# A nanobody against an isochorismatase-like protein

A binder that covers a mixed protein surface has to fit against nonpolar side chains while finding partners for the polar groups it takes away from water. The surface here belongs to an isochorismatase-like domain-containing protein from Candidatus Methanomassiliicoccus intestinalis, and the binder is a nanobody of 114 residues. Every structure and every effect on binding described below is computed, not measured.

Target sequence: MIDIPDKNERKLALVVVDVQKKFSVDVPFERQIENINRAARMFREADRPVIFVKYLGNSHGHPDMGPEGDEYFEGIVTDSSDITVYKRHMNSFRETELADVIKKSGCDNILIAGMITQYCVMSTYFAAFDNGLIPFLMEDAIISNDEKMNTAAEQLCKTYNFEEVKENLEKVKI

Starting nanobody: QVQLQESGGGLVQAGGSLRLSCAASGSTIENSIVGWYRQAPGKQREFVAISFLEYQYYAGSVKGRFTISRDNAKNTVYLQMNSLEPEDTAVYYCNVRQQKKDYWGQGTQVTVSA

The two are predicted to dock like this:
Amino acid sequence: MIDIPDKNERKLALVVVDVQKKFSVDVPFERQIENINRAARMFREADRPVIFVKYLGNSHGHPDMGPEGDEYFEGIVTDSSDITVYKRHMNSFRETELADVIKKSGCDNILIAGMITQYCVMSTYFAAFDNGLIPFLMEDAIISNDEKMNTAAEQLCKTYNFEEVKENLEKVKI
Amino acid sequence: QVQLQESGGGLVQAGGSLRLSCAASGSTIENSIVGWYRQAPGKQREFVAISFLEYQYYAGSVKGRFTISRDNAKNTVYLQMNSLEPEDTAVYYCNVRQQKKDYWGQGTQVTVSA
Repeated sequence: MIDIPDKNERKLALVVVDVQKKFSVDVPFERQIENINRAARMFREADRPVIFVKYLGNSHGHPDMGPEGDEYFEGIVTDSSDITVYKRHMNSFRETELADVIKKSGCDNILIAGMITQYCVMSTYFAAFDNGLIPFLMEDAIISNDEKMNTAAEQLCKTYNFEEVKENLEKVKI
Repeated sequence: QVQLQESGGGLVQAGGSLRLSCAASGSTIENSIVGWYRQAPGKQREFVAISFLEYQYYAGSVKGRFTISRDNAKNTVYLQMNSLEPEDTAVYYCNVRQQKKDYWGQGTQVTVSA
């Protein structure tokens, strides 16, 4: 019914969800931040969209840190070519321009990274189908306070590792 | 291979309730992502409800009215639909994601009359 495109036809955009200070967790996630930065650099170098989704809604049970909490983690590297989409719900597509931005960029598939796995990441993953987009998770680039959530998501969902990303960016033209 | 058989669709008046069932065979669904999607005529398929581990996710339009559940012993997924509206009219599809593959049922029609 919903057909997954052949891997040589997947016009991927990178979507980085909610890498903001207010969502910090007590589990180390520096490796995931490094992997997010690496993926973003690869996409930029291939002239592919890098989209950061920034949550400006309520705190989802996290302490209110004021405006500083909305800022990205200091380890996150951004570029002027990056696109920012603001959201107020866990689902990154709900009441946002995310789907339009992706499609106007010529993409029909998304690679999702960021946090928190069982909340905004998975909500966005499932909602992609409603928007005519096929989602994938970036391996070792999703963050949760419970690492079993990362493991379960990566075992059950379609994923990309860096070698597969490299192959896509080299072979698939937009 | 997972085979899915949906049941429980039908005609119901607005404000009514309906319970969809999806019996899975060929593999257990206990360690799977399970869910319901729907497609109204002339529209794209949309997500309705999904269960991932102990978490449930709902489309905004159905939150508070629909409840996904599963019975692992019966290898069955359910969708309880309450306070139905004419806008809920669609073919409802069961989905199971297992080992990075999607399995779909054939769909069951739900029609909500004014």

Numbering runs sequentially along each chain and follows no antibody scheme. The nanobody's CDR2 lies against helical target residues, including M122, F126, M149 and L156. CDR1 also reaches F126 and L156, CDR3 meets the stretch from E154 to T159, and the framework touches F129, D130 and the target's N-terminus. All substitutions are in the nanobody, and each variant is built on and compared with the baseline, the best design so far.

## CDR2 and the target's helices

I50V removes one carbon from a CDR2 side chain that rests on the target's F126. Predicted affinity rises, and the variant becomes the baseline. Valine still meets F126, while the nanobody's Y37 loses touch with the target's F129. The smaller residue may sit more comfortably against the ring, although the contacts show no clear cause.

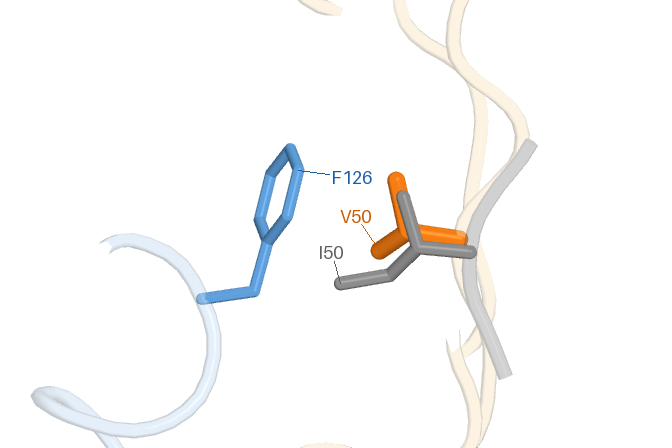
I50V beside the target's F126, with the old side chain in gray, the new one in orange and target residues in blue. These views use one predicted model apiece and draw its polar contacts as dashes; only those that persist from model to model count as bonds in the text.

E54P+Y55R+R97K changes two CDR2 residues and one in CDR3. E54 only grazes the target's M149, Y55 lies against its Q118, Y119 and M149, and R97 touches its L156 and hydrogen-bonds to its Y125. Predicted affinity falls sharply, so the baseline stands. The variant has no reliable modelled position on the target. Proline could strain the loop and arginine replaces a ring with a charge, but the effects cannot be separated.

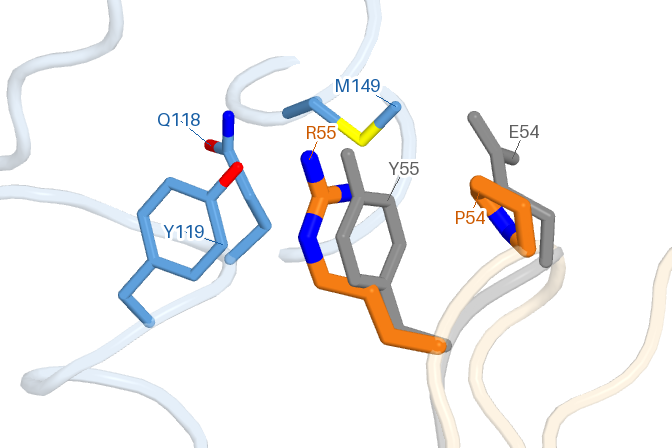
Y55R and E54P near the target's Q118, Y119 and M149, with the variant laid onto the baseline's pose.

F52Y adds a hydroxyl to a CDR2 ring nestled among the target's M122, A152, A153 and L156. Predicted affinity falls, and phenylalanine stays. Tyrosine keeps those neighbours and hydrogen-bonds to the target backbone at M149 and A153, while CDR3 contacts rearrange. The new bonds probably fail to repay the cost of taking a hydroxyl out of water and fitting it into a nonpolar pocket.

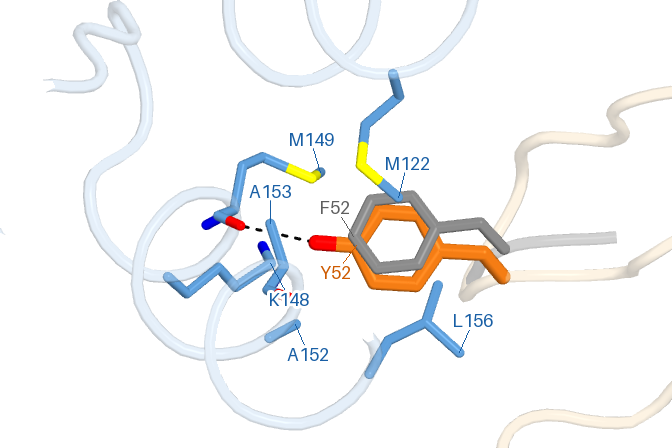
F52Y among the target's M122, M149, A152, A153 and L156.

A59R puts a long, positive side chain in CDR2 where alanine hardly reaches the target's D130. Predicted affinity is essentially unchanged, and the substitution is set aside. Arginine does form a salt bridge with D130. Both charges are well solvated when apart, which may be why pairing them adds so little.

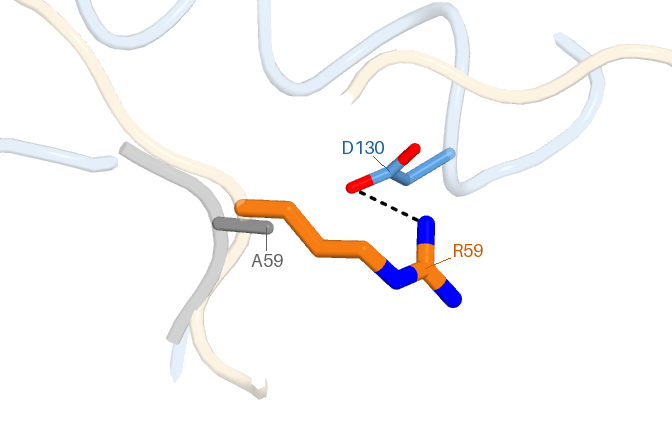
A59R next to the target's D130.

F52T+L53W+R97W replaces the ring in the target's M122, A152, A153 and L156 pocket, the leucine on its M149, and the arginine by its Y125 and L156. A steep fall in predicted affinity follows, and the variant is dropped. No dependable complex emerges. Threonine may underfill the pocket, or the tryptophans may crowd their neighbours, but no single substitution can be blamed.

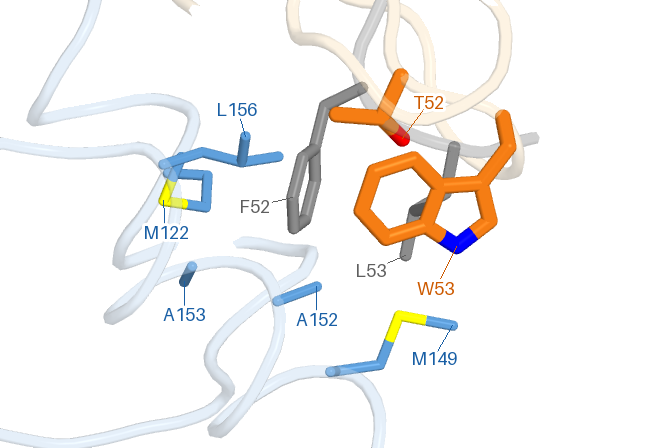
F52T and L53W near the target's M122, M149, A152, A153 and L156, with the variant laid onto the baseline's pose.

## CDR1 and CDR3 around the target's L156

I33L moves the branch point of a CDR1 side chain that contacts the target's F126 and L156. Predicted affinity rises, so L33 joins V50 in the baseline. Leucine keeps the same partners. Elsewhere, the nanobody's F47 gains contact with the target's F129, its G60 forms a backbone hydrogen bond to D130, and its R97 trades the bond to Y125 for one to the L156 backbone. Its K100 loses some contacts. Leucine's shape may let the whole nanobody seat better.

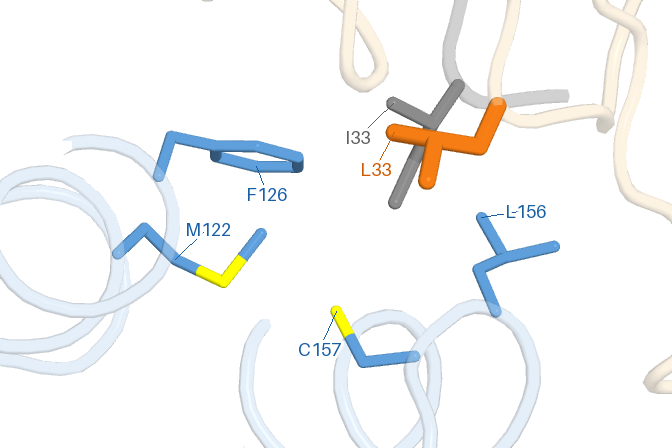
I33L with the target's M122, F126, L156 and C157.

R97I removes a CDR3 arginine that hydrogen-bonds to the target's L156 backbone and leans on K158, despite their like charges. Here predicted affinity falls, and arginine is retained. Isoleucine only brushes L156, although the nanobody's K100 regains a backbone hydrogen bond to K158. In this baseline, arginine's contacts may be worth more than the repulsion costs.

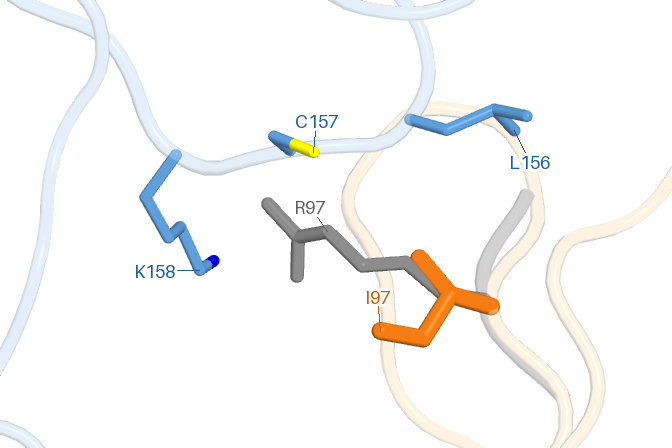
R97I beside the target's L156, C157 and K158.

S32G strips the side chain from a CDR1 residue that scarcely touches the target's L156. Predicted affinity holds steady, leaving the baseline as it is. Glycine is just as peripheral, and the nanobody's K100 loses contact with the target's Q155. The serine side chain appears to contribute little.

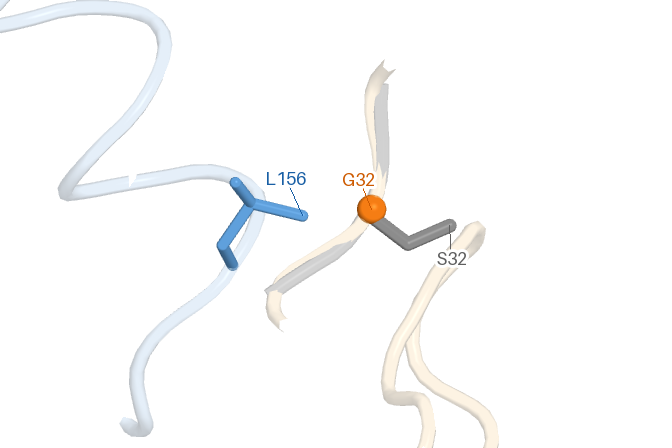
S32G near the target's L156.

## The CDR2 face from Q118 to M149 of the target

Y55W+Y57R+R97S alters both of these CDR2 tyrosines and the CDR3 arginine. Y55 covers the target's Q118, Y119 and M149. Y57 lies on its M122, S123 and F126 and hydrogen-bonds to the Q118 backbone, while R97 meets L156 and K158. Predicted affinity falls a long way, and the variant is discarded. Its placement on the target is uncertain. A charge against M122 and F126 is one plausible cause, but the other substitutions may matter too.

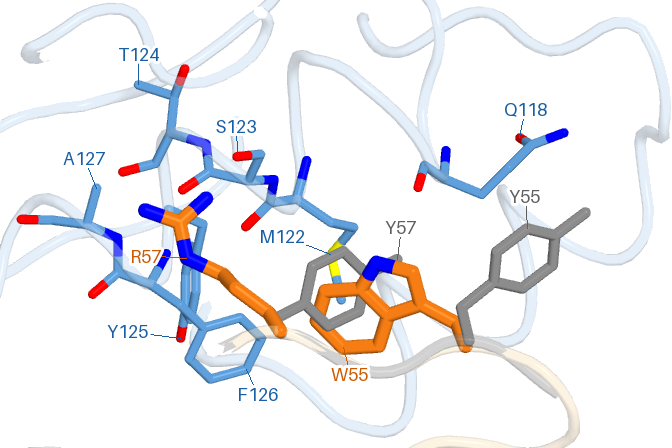
Y55W and Y57R near the target's Q118, M122, S123 and F126, with the variant laid onto the baseline's pose.

Y55M exchanges the ring spanning the target's Q118, Y119 and M149 for a flexible chain. The result is a fall in predicted affinity, so tyrosine stays. Methionine reaches Q118 and Y119 but misses M149, suggesting that a broad ring is useful for bridging these separate parts of the target.

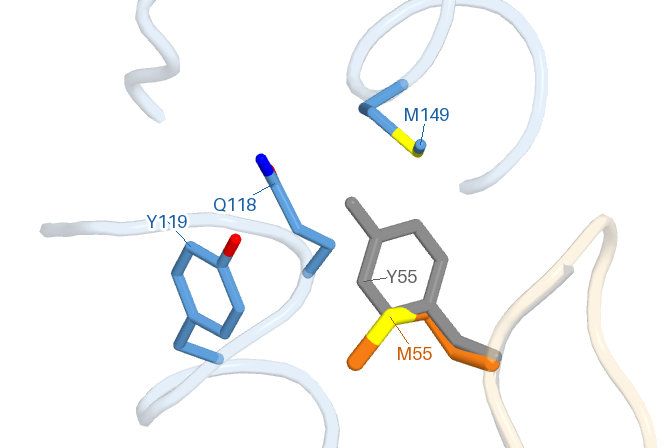
Y55M with the target's Q118, Y119 and M149.

S32G+L53F+A59R combines changes at S32, which skims the target's L156, at L53, which rests on its M149, and at A59, which is barely within reach of its D130. Predicted affinity rises, and all three enter the baseline. F53 covers the target's A152 as well as M149, the neighbouring F52 now touches M149, and R59 forms a salt bridge with D130. The nanobody's D102 loses a salt bridge with the target's K158. Fuller packing around M149 is a plausible explanation, since S32G and A59R each made little difference alone. L53F is never tried by itself, however, so the gain belongs to the combination.

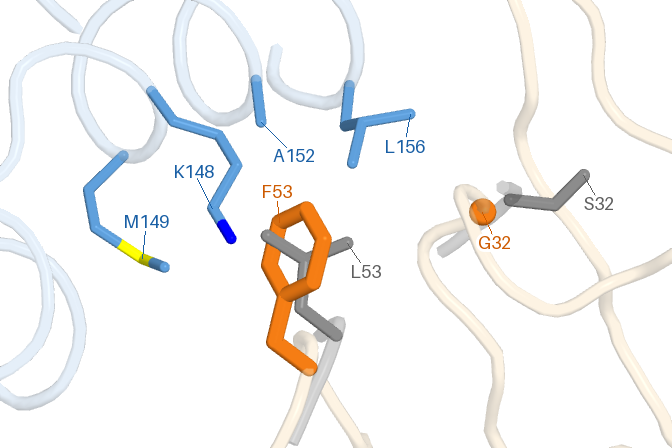
L53F and S32G with the target's M149, A152 and L156.

## The L156 region and the CDR2 rings

R97I is now made in this baseline, where arginine touches the target's L156, hydrogen-bonds to its backbone and sits near K158 without packing on it. Predicted affinity barely moves, and R97 stays. Isoleucine packs against L156, while the nanobody's K100 loses its hydrogen bond to the target's T159. The contrast with the earlier fall suggests that arginine's value depends on the rest of the interface.

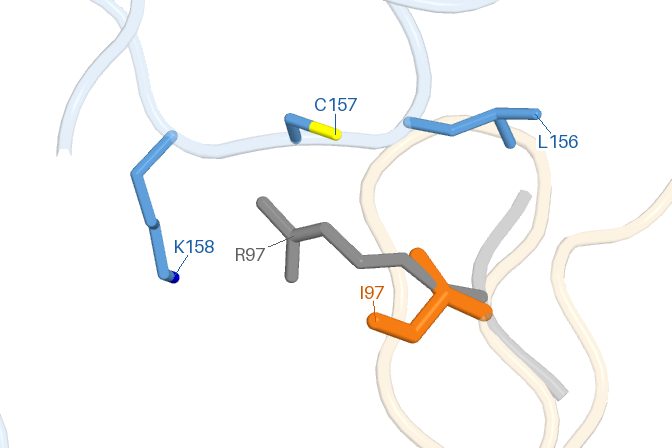
R97I in the baseline containing F53, beside the target's L156, C157 and K158.

Y57F deletes the hydroxyl from the CDR2 tyrosine that lies on the target's M122, S123 and F126 and bonds to its Q118 backbone. No real change in predicted affinity results, and the baseline is kept. The ring holds its contacts without the hydrogen bond, and the nanobody's K100 and D102 gain salt bridges with the target's E139 and K158, respectively. The hydroxyl seems dispensable, although those bridges could offset its loss.

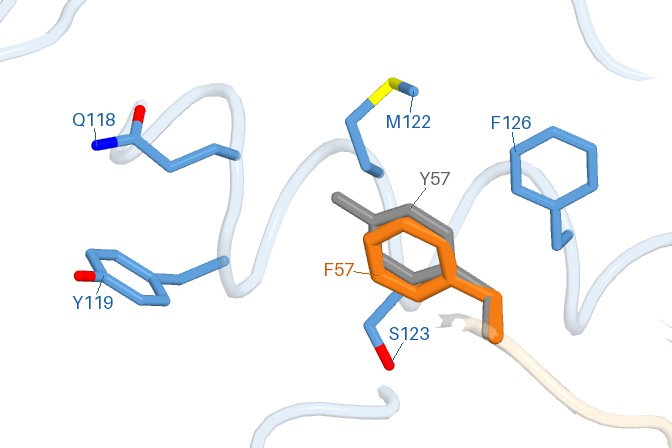
Y57F with the target's Q118, M122, S123 and F126.

F52Y returns in a setting where F52 touches the target's M149 in addition to M122, A152, A153 and L156. Predicted affinity falls, so the substitution is not kept. Tyrosine preserves the packing and again hydrogen-bonds to the backbone of M149 and A153. The same result in two baselines strengthens the inference that this pocket prefers a wholly nonpolar ring.

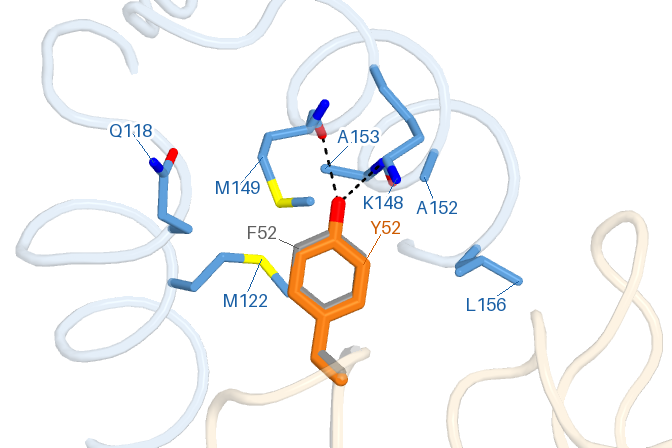
F52Y in the baseline containing F53, among the target's M122, M149, A152, A153 and L156.

Y55L places a branched aliphatic residue where tyrosine meets the target's Q118, Y119 and M149. With leucine, predicted affinity falls, and the baseline remains. Like methionine, it keeps Q118 and Y119 but loses M149. Hydrophobicity alone is apparently no substitute for the ring's shape and reach.

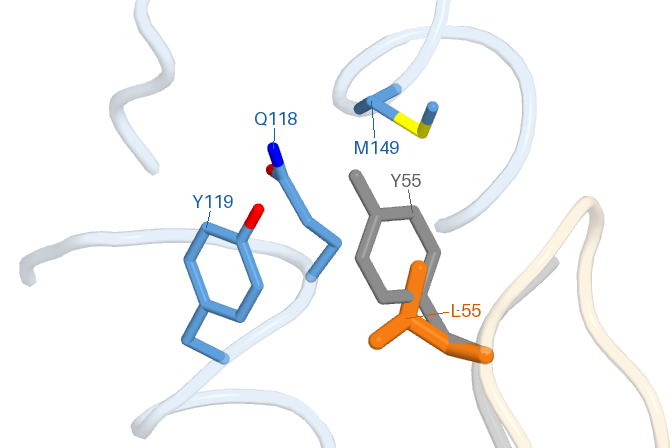
Y55L with the target's Q118, Y119 and M149.

## Loop positions facing the target's Q155, L156 and F126

Q56T+R97I+Q99S changes Q56 in CDR2, which has no lasting target contact, and two CDR3 residues. R97 bonds to the target's L156 backbone, and Q99 grazes its Q155 and L156. Predicted affinity stays about level, and none of the three is adopted. T56 and S99 make no steady contact, I97 only skims L156, and the nanobody's K100 lets go of the target's Q155 and T159. These CDR3 contacts probably count for little in this baseline.

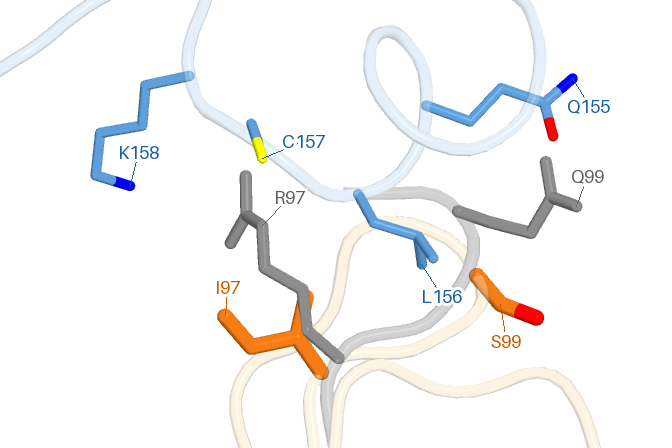
R97I and Q99S near the target's Q155, L156, C157 and K158.

G32S restores serine to CDR1, where glycine has only a glancing contact with the target's L156. Predicted affinity is much the same, so glycine remains. Serine touches just as lightly, which suggests that S32G contributed little to the combination that brought it in.

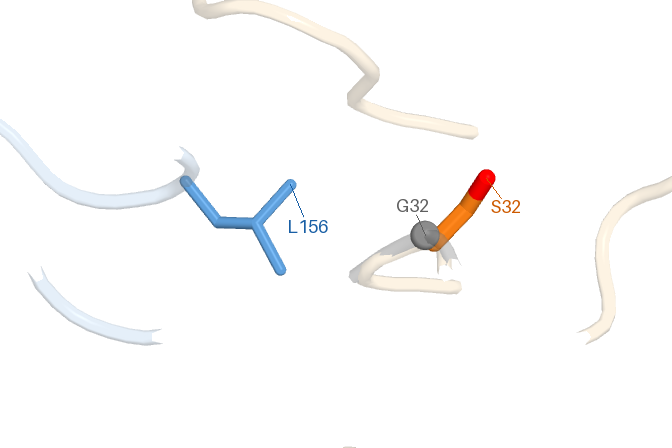
G32S near the target's L156.

Y57L removes both the ring that lies on the target's M122, S123 and F126 and the hydroxyl that bonds to its Q118 backbone. Predicted affinity falls steeply, and tyrosine is kept. Leucine touches the same side chains, but the nanobody's F52 loses contact with the target's A152, A153 and L156. New polar contacts from CDR3 do not make up for the change. Because phenylalanine is tolerated, the ring is probably what matters, perhaps by helping to hold F52 in its pocket.

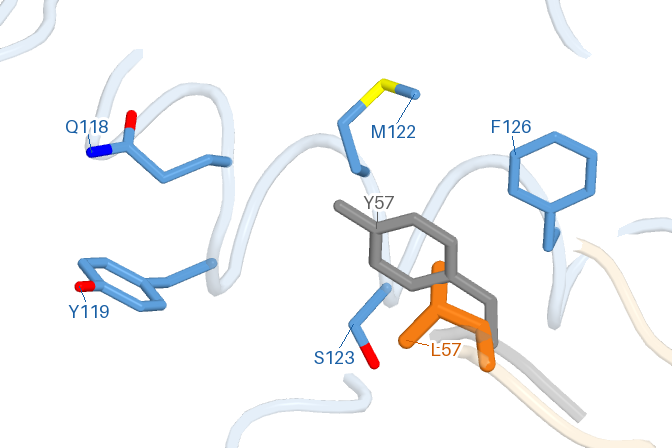
Y57L with the target's Q118, M122, S123 and F126.

## What the target wants from a binder

The best design is S32G+I33L+I50V+L53F+A59R. Its predicted affinity is far above that of the starting nanobody, and its interface is modelled with confidence.

Final nanobody: QVQLQESGGGLVQAGGSLRLSCAASGSTIENGLVGWYRQAPGKQREFVAVSFFEYQYYRGSVKGRFTISRDNAKNTVYLQMNSLEPEDTAVYYCNVRQQKKDYWGQGTQVTVSA

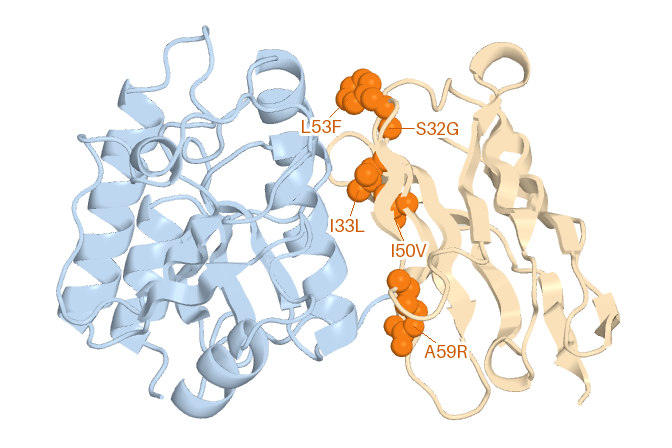
The final complex, with the target in pale blue, the nanobody in pale orange and the side chains that differ from the start as orange spheres.

The predictions favor an interface carried by aromatic residues in CDR2. Nanobody position 52 prefers phenylalanine in the pocket formed by the target's M122, M149, A152, A153 and L156. Position 55 is best served by tyrosine, which spans the target's Q118, Y119 and M149. Position 57 calls for a ring, either tyrosine or phenylalanine, over the target's M122, S123 and F126. Around this core, leucine at 33 and valine at 50 suit the target's F126 better than isoleucine does. Phenylalanine at 53 and arginine at 59 are supported as part of a combination.

The edges appear more forgiving. Position 32 accepts serine or glycine, and isoleucine can replace arginine at 97 in the final design, though without predicted benefit. The predictions argue against adding a hydroxyl at 52, putting methionine or leucine at 55, or putting leucine at 57. They also give little reason to pursue a hydrogen bond or salt bridge for its own sake, since this target seems to respond mainly to how well nonpolar side chains fit.